Interviewer: The target is a carbonic anhydrase from Streptomyces.

Target sequence: MKSLIDNARSFAATHVAAPHNAAAFQALGAGQSPEALFITCSDSRVVPTLITGARPGELFELRTAGNVVPPYPSRNSRNSRNSHDSRDDVSRESRPMSEAATIEYAVCVLGVRDIVVCGHSHCGAVGALLRGEDLSAVPAVRDWLDHSVPPDAPLRTLVPASADVAEAVQTHVLAQVERLRAYPCVTERIDDGSLNLHAWYYEVHTGAVTAHRPSFDDRPAFGPL

Starting binder: MTIRDLLPEEDRDKYDAMVEWYAKKYGKPYQAAGDISDYSEERVDRIMNNMGLLLYQFLRENR

Folding the sequences together gives this model.
């Protein structure tokens, strides 16, 4: 912690007060207008502002284990009205959905023009799912991944091929993009081009970024930006 | 002019099938299939990009 604390102590004097930054930081007190929502893994090797060169106020970020886009919460949670299976009520007990709230706020309140879902090479979460690793020692991680990547998820049809798990990560990213279309704010803005979706793959060991490109093939078609 | 007019002729049947699939799946027309004659190049590119992601979903689900 010492070096992190020391850098935090000096951040204002060394970065904010610098001549080229002072006015930009002062302007942040008036609000934010980020270009994009950047959805990626919590993995410490993935640093969105480093990858994109984004400055403060330019990216709205969502970071989760495995860069997951959760299903949009249905207001018609009908199982609470007509379902009297109380064991299901406890297991489905409403929890704050930080991920859904972050996406909705970015799209509906901040009006971002772009959403990036960026997966990464050597993803621990995707690798664990693909290899069927025992997660019983980490029940919150297990439950998160089981809910977020159901048995019929496309990545579960893949065979482990390499340590980077690239095909599985790319397949997972595209599945998360599909879920974004179910968000009401997202649905409304996709078709007229006021909101764009992007599927990115970041290689942690090379720094290479690739994106899904239009293709008339049913396989992931990632290539250079 | 439409997005369909911008596609290679060999790809138009898959595009048409995707448009029909979208209407069945989501209960509403695929609005980006409409007239784009007055759109900027940037807006067309953004629509084409979103179409590419949707086309991937369509082709995968209809194997």
């Amino acid at each position: 912690m010492k070096s992190l604390i020391d850098n935090a102590r000096s951040f204002a004097a060394t970065h904010v007060a610098a001549p080229h930054n002072a006015a930009a930081f002062q302007a942040l007190g008036a609000g934010q207008s980020p270009e994009a929502l950047f959805i990626t893994c919590s993995d410490s090797r993935v640093v969105p502002t480093l990858i994109t060169g984004a400055r403060p106020g330019e990216l709205f970020e969502l970071r989760t284990a495995g860069n997951v886009v959760p299903p949009y919460p249905s207001r018609n949670s009908r199982n609470s009205r007509n379902s009297h299976d109380s064991r299901d009520d406890v297991s489905r007990e409403s929890r704050p959905m930080s991920e859904a709230a972050t996406i909705e706020y970015a799209v509906c309140v901040l009006g971002v023009r772009d959403i990036v879902v960026c997966g990464h090479s050597h993803c621990g979460a995707v690798g664990a799912l693909l290899r069927g690793e025992d997660l019983s020692a980490v029940p919150a991680v297990r439950d998160w991944l089981d809910h977020s990547v159901p048995p019929d998820a496309p990545l579960r049809t893949l065979v482990p091929a390499s340590a980077d798990v690239a095909e599985a990560v790319q397949t997972h990213v595209l599945a998360q993009v599909e879920r974004l279309r179910a968000y009401p704010c997202v649905t409304e803005r996709i078709d007229d081009g006021s909101l764009n979706l992007h599927a990115w793959y970041y290689e942690v060991h090379t720094g290479a970024v690739t994106a899904h490109r239009p293709s008339f093939d049913d396989r992931p078609a990632f290539g250079p930006l | 002019m439409t997005i369909r007019d911008l596609l290679p002729e060999e790809d138009r049947d898959k595009y048409d099938a995707m448009v029909e699939w979208y209407a069945k799946k989501y209960g509403k027309p695929y609005q980006a299939a409409g007239d784009i004659s007055d759109y900027s190049e940037e807006r067309v590119d953004r629509i084409m990009n979103n179409m590419g992601l949707l086309l991937y979903q369509f082709l995968r689900e209809n194997r």

Designer: All structures and binding changes here are computed predictions, not measurements.

Interviewer: The first candidate is Q31N, in a binder loop where Gln31 grazes the target's Asp191. What happens?

Designer: Predicted binding is essentially unchanged. The shorter amide makes the same glancing contact, and the starting binder remains the parent sequence.

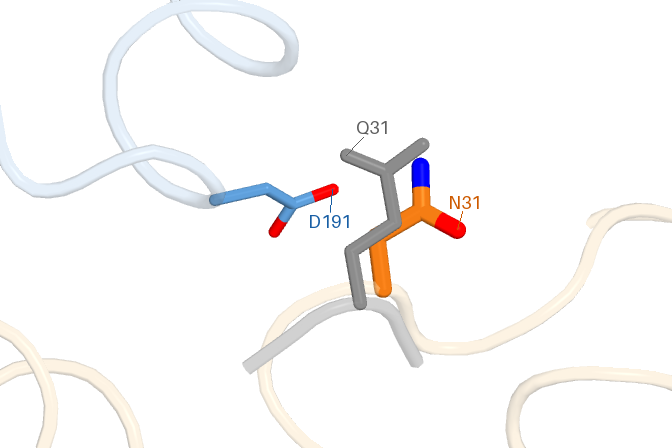
Q31N near Asp191, with the old side chain gray, the new one orange and target residues blue. Only one of the repeated predictions is pictured each time, with dashes for its possible hydrogen bonds; some don't hold up in repeat predictions, and the text doesn't count them.

Interviewer: What about K28L+R46Y? Loop residue Lys28 brushes target Thr187. Arg46, on helix 2, hydrogen-bonds to the target's Arg113 and Gly193 backbones, touches Asn196 and pairs with Asp114, but sits near Arg113's positive charge.

Designer: Predicted binding is reduced. Leu28 has no steady contact, while Tyr46 hydrogen-bonds to target Asp114 and lies against Leu195 and Asn196. Losing the backbone bonds may hurt, though either mutation could be responsible.

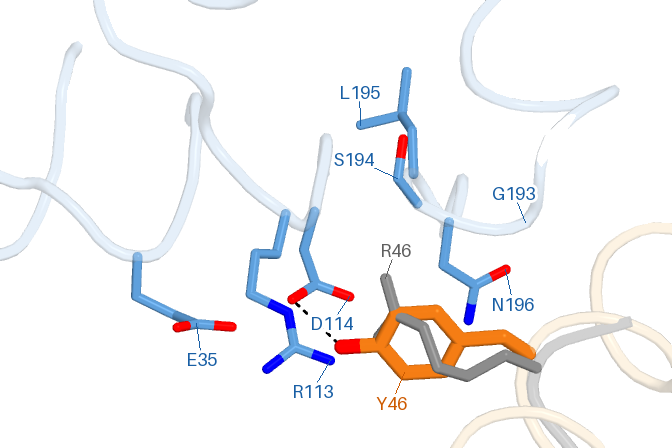
R46Y among target Arg113, Asp114, Gly193, Leu195 and Asn196.

Interviewer: And replacing that same arginine through R46N alone?

Designer: That improves predicted binding, giving a new parent sequence. Asn46 keeps the bond to the target's Gly193 backbone, and both it and binder Asn49 gain hydrogen bonds to target Asn196. A compact amide probably suits these partners while avoiding repulsion from Arg113.

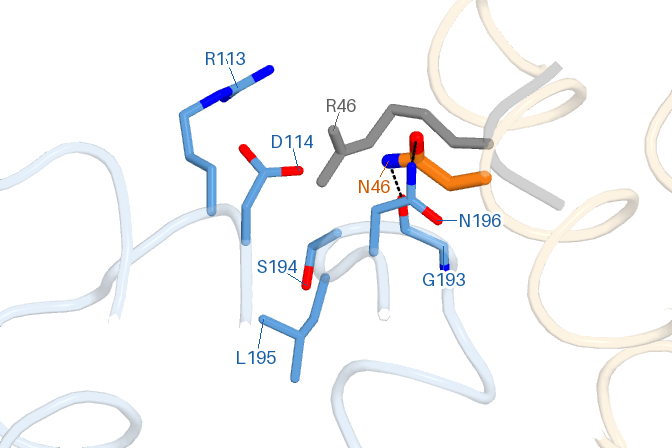
R46N with target Arg113, Asp114, Gly193 and Asn196.

Interviewer: On helix 1, Asp11 rests against target Phe216. What does D11N do?

Designer: Predicted binding is improved, so the mutation is carried forward. Asn11 still meets Phe216, and contacts appear elsewhere, including binder Ala32 with target Asp191 and binder Asn50 with target Leu197. Removing a negative charge may help beside a target loop containing Asp217 and Asp218.

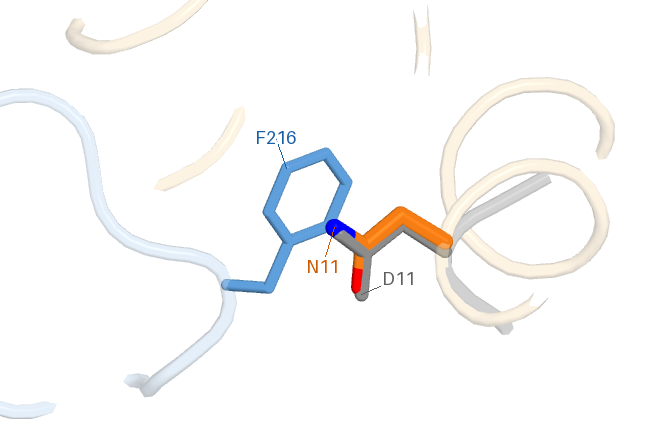
D11N beside target Phe216.

Interviewer: Y56L changes a helix 2 tyrosine lying against the target's Leu174 and the loop around Pro220. How does it fare?

Designer: Predicted binding stays about level, so Tyr56 remains. Leucine reaches target Leu174, His212, Asp218 and Pro220, although binder Leu59 loses touch with Phe216. The aromatic ring seems dispensable here.

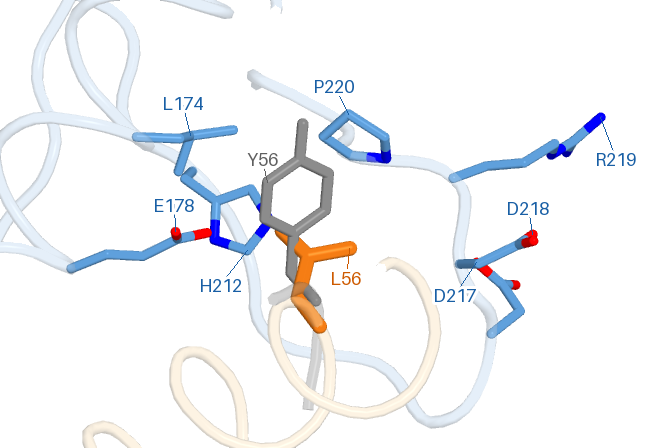
Y56L among target Leu174, His212, Asp218 and Pro220.

Interviewer: Next is R43Q+L53F, both on helix 2. Arg43 bonds to the target's Asp192 backbone and touches Gly193, while Leu53 sits against target Val177, Leu197 and His212.

Designer: Together they improve predicted binding, and both join the parent sequence. Gln43 preserves the backbone bond. Phe53 keeps leucine's partners and adds target Leu174, His198 and Ala199, while binder Tyr39 gains contact with Asp192. The larger ring plausibly fills this largely hydrophobic patch better, but neither mutation can take sole credit.

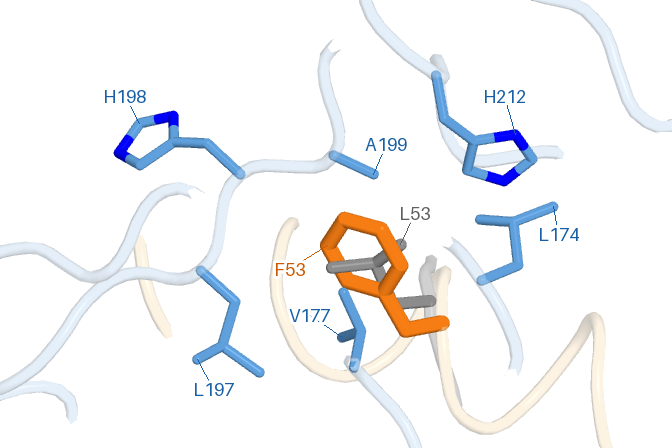
L53F with target Leu174, Val177, Leu197, His198, Ala199 and His212.

Interviewer: F53L+L54D returns leucine to that patch and replaces neighbouring Leu54, which leans on target Arg181. The result?

Designer: Reduced predicted binding. Asp54 forms a salt bridge with Arg181, but Leu53 gives up the ring's extra contacts, and binder Asn50 loses its bond to the target's Ile190 backbone. The new charge pair apparently cannot offset those losses.

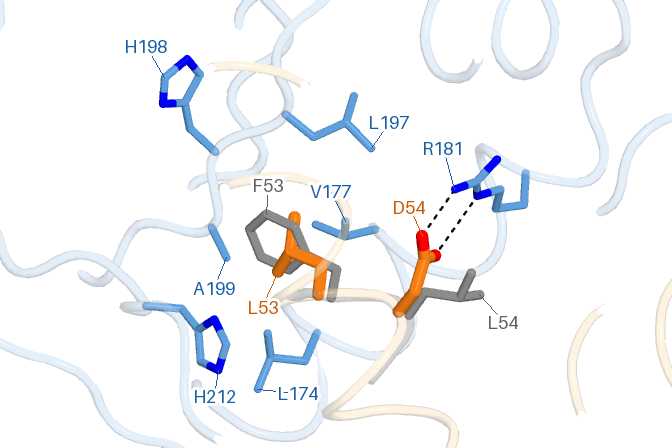
F53L+L54D near target Val177, Arg181, Leu197 and His212.

Interviewer: How about N11Y+N49R? Asn11 touches target Phe216, and Asn49, on helix 2, hydrogen-bonds to target Asn196 and the Leu197 backbone.

Designer: This pair reduces predicted binding. Tyr11 still meets Phe216, but Arg49 loses those hydrogen bonds and only skims target Asn196 and Pro214. Arginine may be too long to reproduce the amide's geometry.

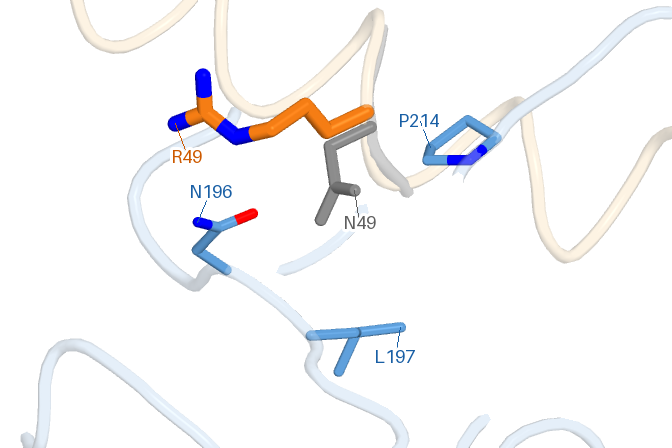
N49R beside target Asn196, Leu197 and Pro214.

Interviewer: Gly52, on helix 2, scarcely reaches target Pro214. What comes of G52T?

Designer: There is little change in predicted binding, and glycine stays. Threonine settles against Pro214, while binder Glu42 loses its salt bridge to target Arg113, so the effects may cancel.

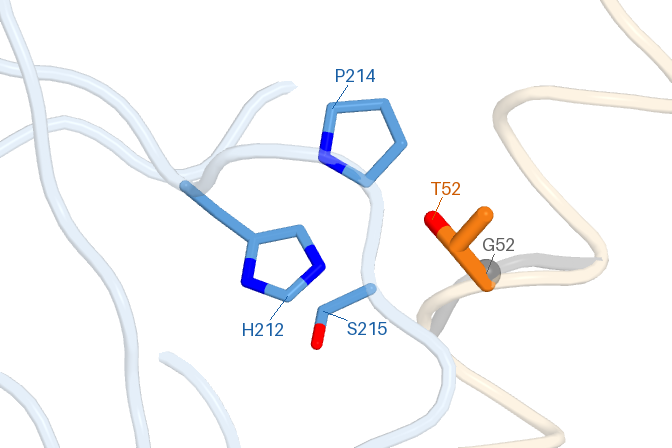
G52T near target His212, Pro214 and Ser215.

Interviewer: And A32R, at the loop alanine nestled against target Asp191?

Designer: Predicted binding is reduced. Despite the nearby acid, Arg32 finds no stable partner, and binder Gln31 also loses its contact with Asp191. This close approach probably suits a small side chain.

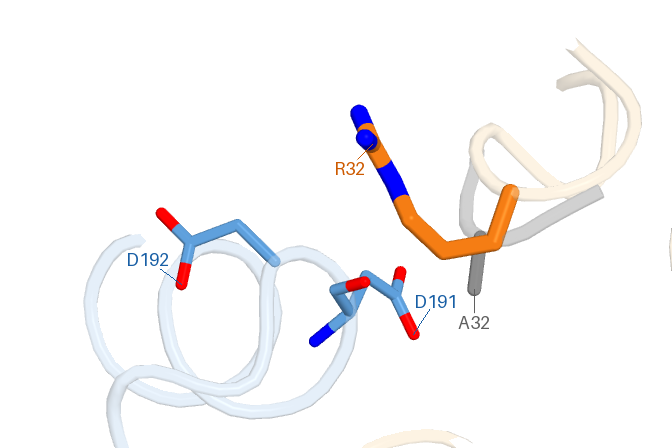
A32R near target Asp191 and Asp192.

Interviewer: N46T replaces the asparagine bonded to target Asn196 and the Gly193 backbone. What follows?

Designer: A reduction in predicted binding. Threonine touches both residues but hydrogen-bonds to neither. That suggests asparagine's advantage comes from its amide, beyond simply being small and neutral.

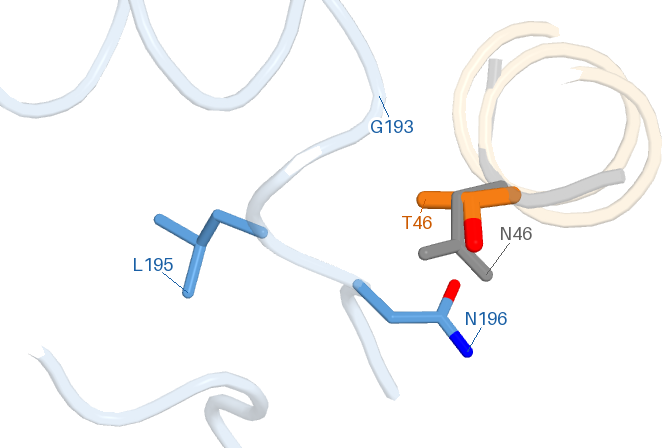
N46T with target Gly193, Leu195 and Asn196.

Interviewer: Loop residue Tyr39 lies against target Asp192. Does Y39M matter?

Designer: Predicted binding is much the same, so tyrosine stays. Methionine only brushes Asp192, suggesting that this contact contributes little.

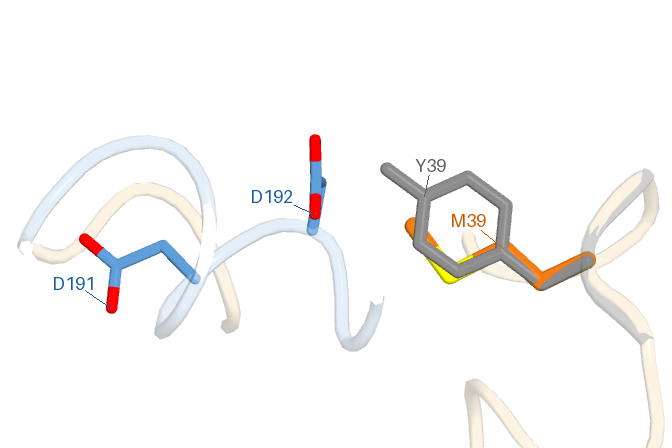
Y39M beside target Asp191 and Asp192.

Interviewer: What of K14R? Lys14, on helix 1, rests on target Phe216 and hydrogen-bonds to its backbone.

Designer: It leaves predicted binding roughly unchanged, and lysine is retained. Arginine makes the same contacts, so either long, positive side chain appears to serve.

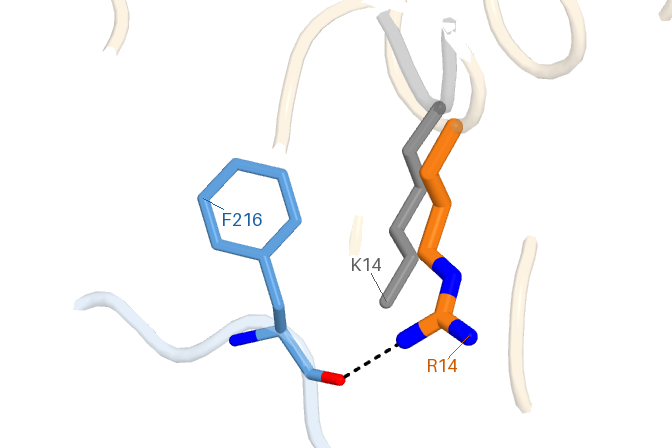
K14R beside target Phe216.

Interviewer: And N11Y by itself, replacing the asparagine against that same phenylalanine?

Designer: Predicted binding holds about steady, and Asn11 stays. Tyrosine keeps the Phe216 contact without evident benefit. This points to N49R as the likely cause of the earlier pair's decline.

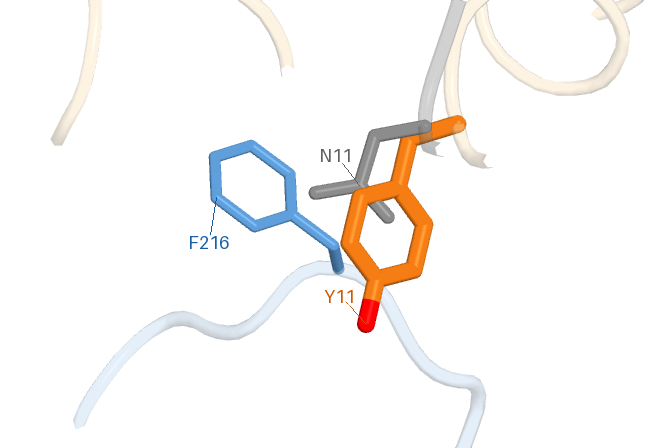
N11Y beside target Phe216.

Interviewer: Consider Y30E+E42R. Loop residue Tyr30 lightly touches target Arg181 and Asp191, and Glu42, on helix 2, forms a salt bridge with target Arg113.

Designer: For this candidate, predicted binding is reduced. Glu30 sits near negative Asp191, and Arg42 near positive Arg113, though it also pairs with target Asp114. Binder Tyr22, Ala32 and Ile47 lose contacts too. Repulsion at either site could explain the result.

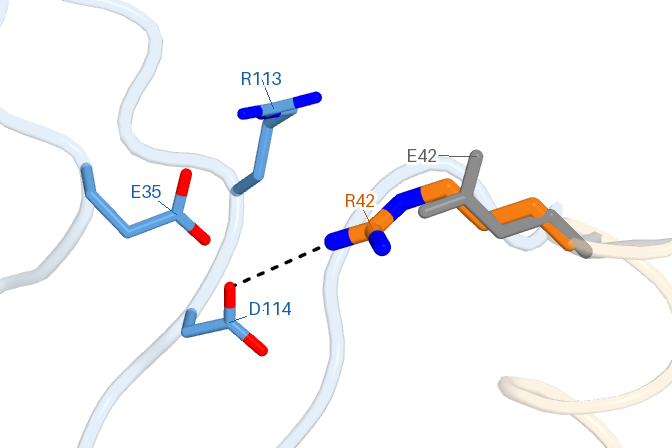
E42R with target Glu35, Arg113 and Asp114.

Interviewer: Which design comes out best overall?

Designer: The one carrying D11N+R43Q+R46N+L53F, whose predicted binding is greatly improved over the start, with a confidently modelled interface.

Final binder: MTIRDLLPEENRDKYDAMVEWYAKKYGKPYQAAGDISDYSEEQVDNIMNNMGFLLYQFLRENR

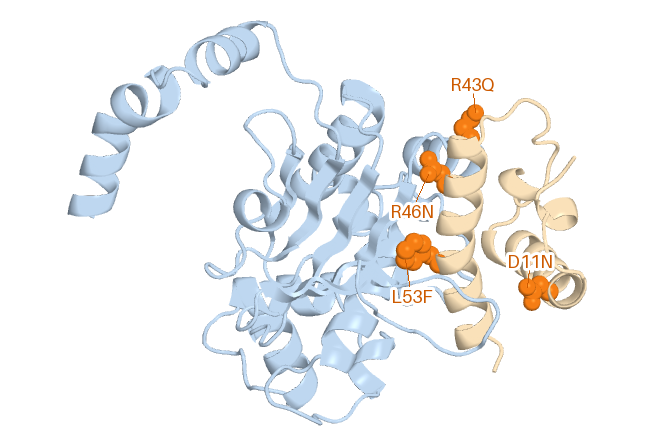
The final complex, with the target pale blue, the binder pale orange and the mutated side chains as orange spheres.

Interviewer: So what does this target want from a binder?

Designer: The predictions favor a helix combining short amides with hydrophobic side chains. Binder Asn46, Asn49 and Asn50 hydrogen-bond along the target's stretch from Ile190 to Leu197, largely to its backbone. Phe53, introduced together with Gln43, covers the patch around target Val177, Leu197 and His212, while binder position 56 accepts tyrosine or leucine.

Target Phe216 is surrounded by binder Leu7, Asn11, Lys14, Leu55 and Leu59. There, the predictions favor a neutral residue over aspartate at position 11 and allow lysine or arginine at 14.

They disfavor threonine at binder position 46 and arginine at 32 or, probably, 49. The paired mutations also caution against trading hydrophobic contact at 53 and 54 for a salt bridge, or placing like charges beside the target's Arg113 and Asp191.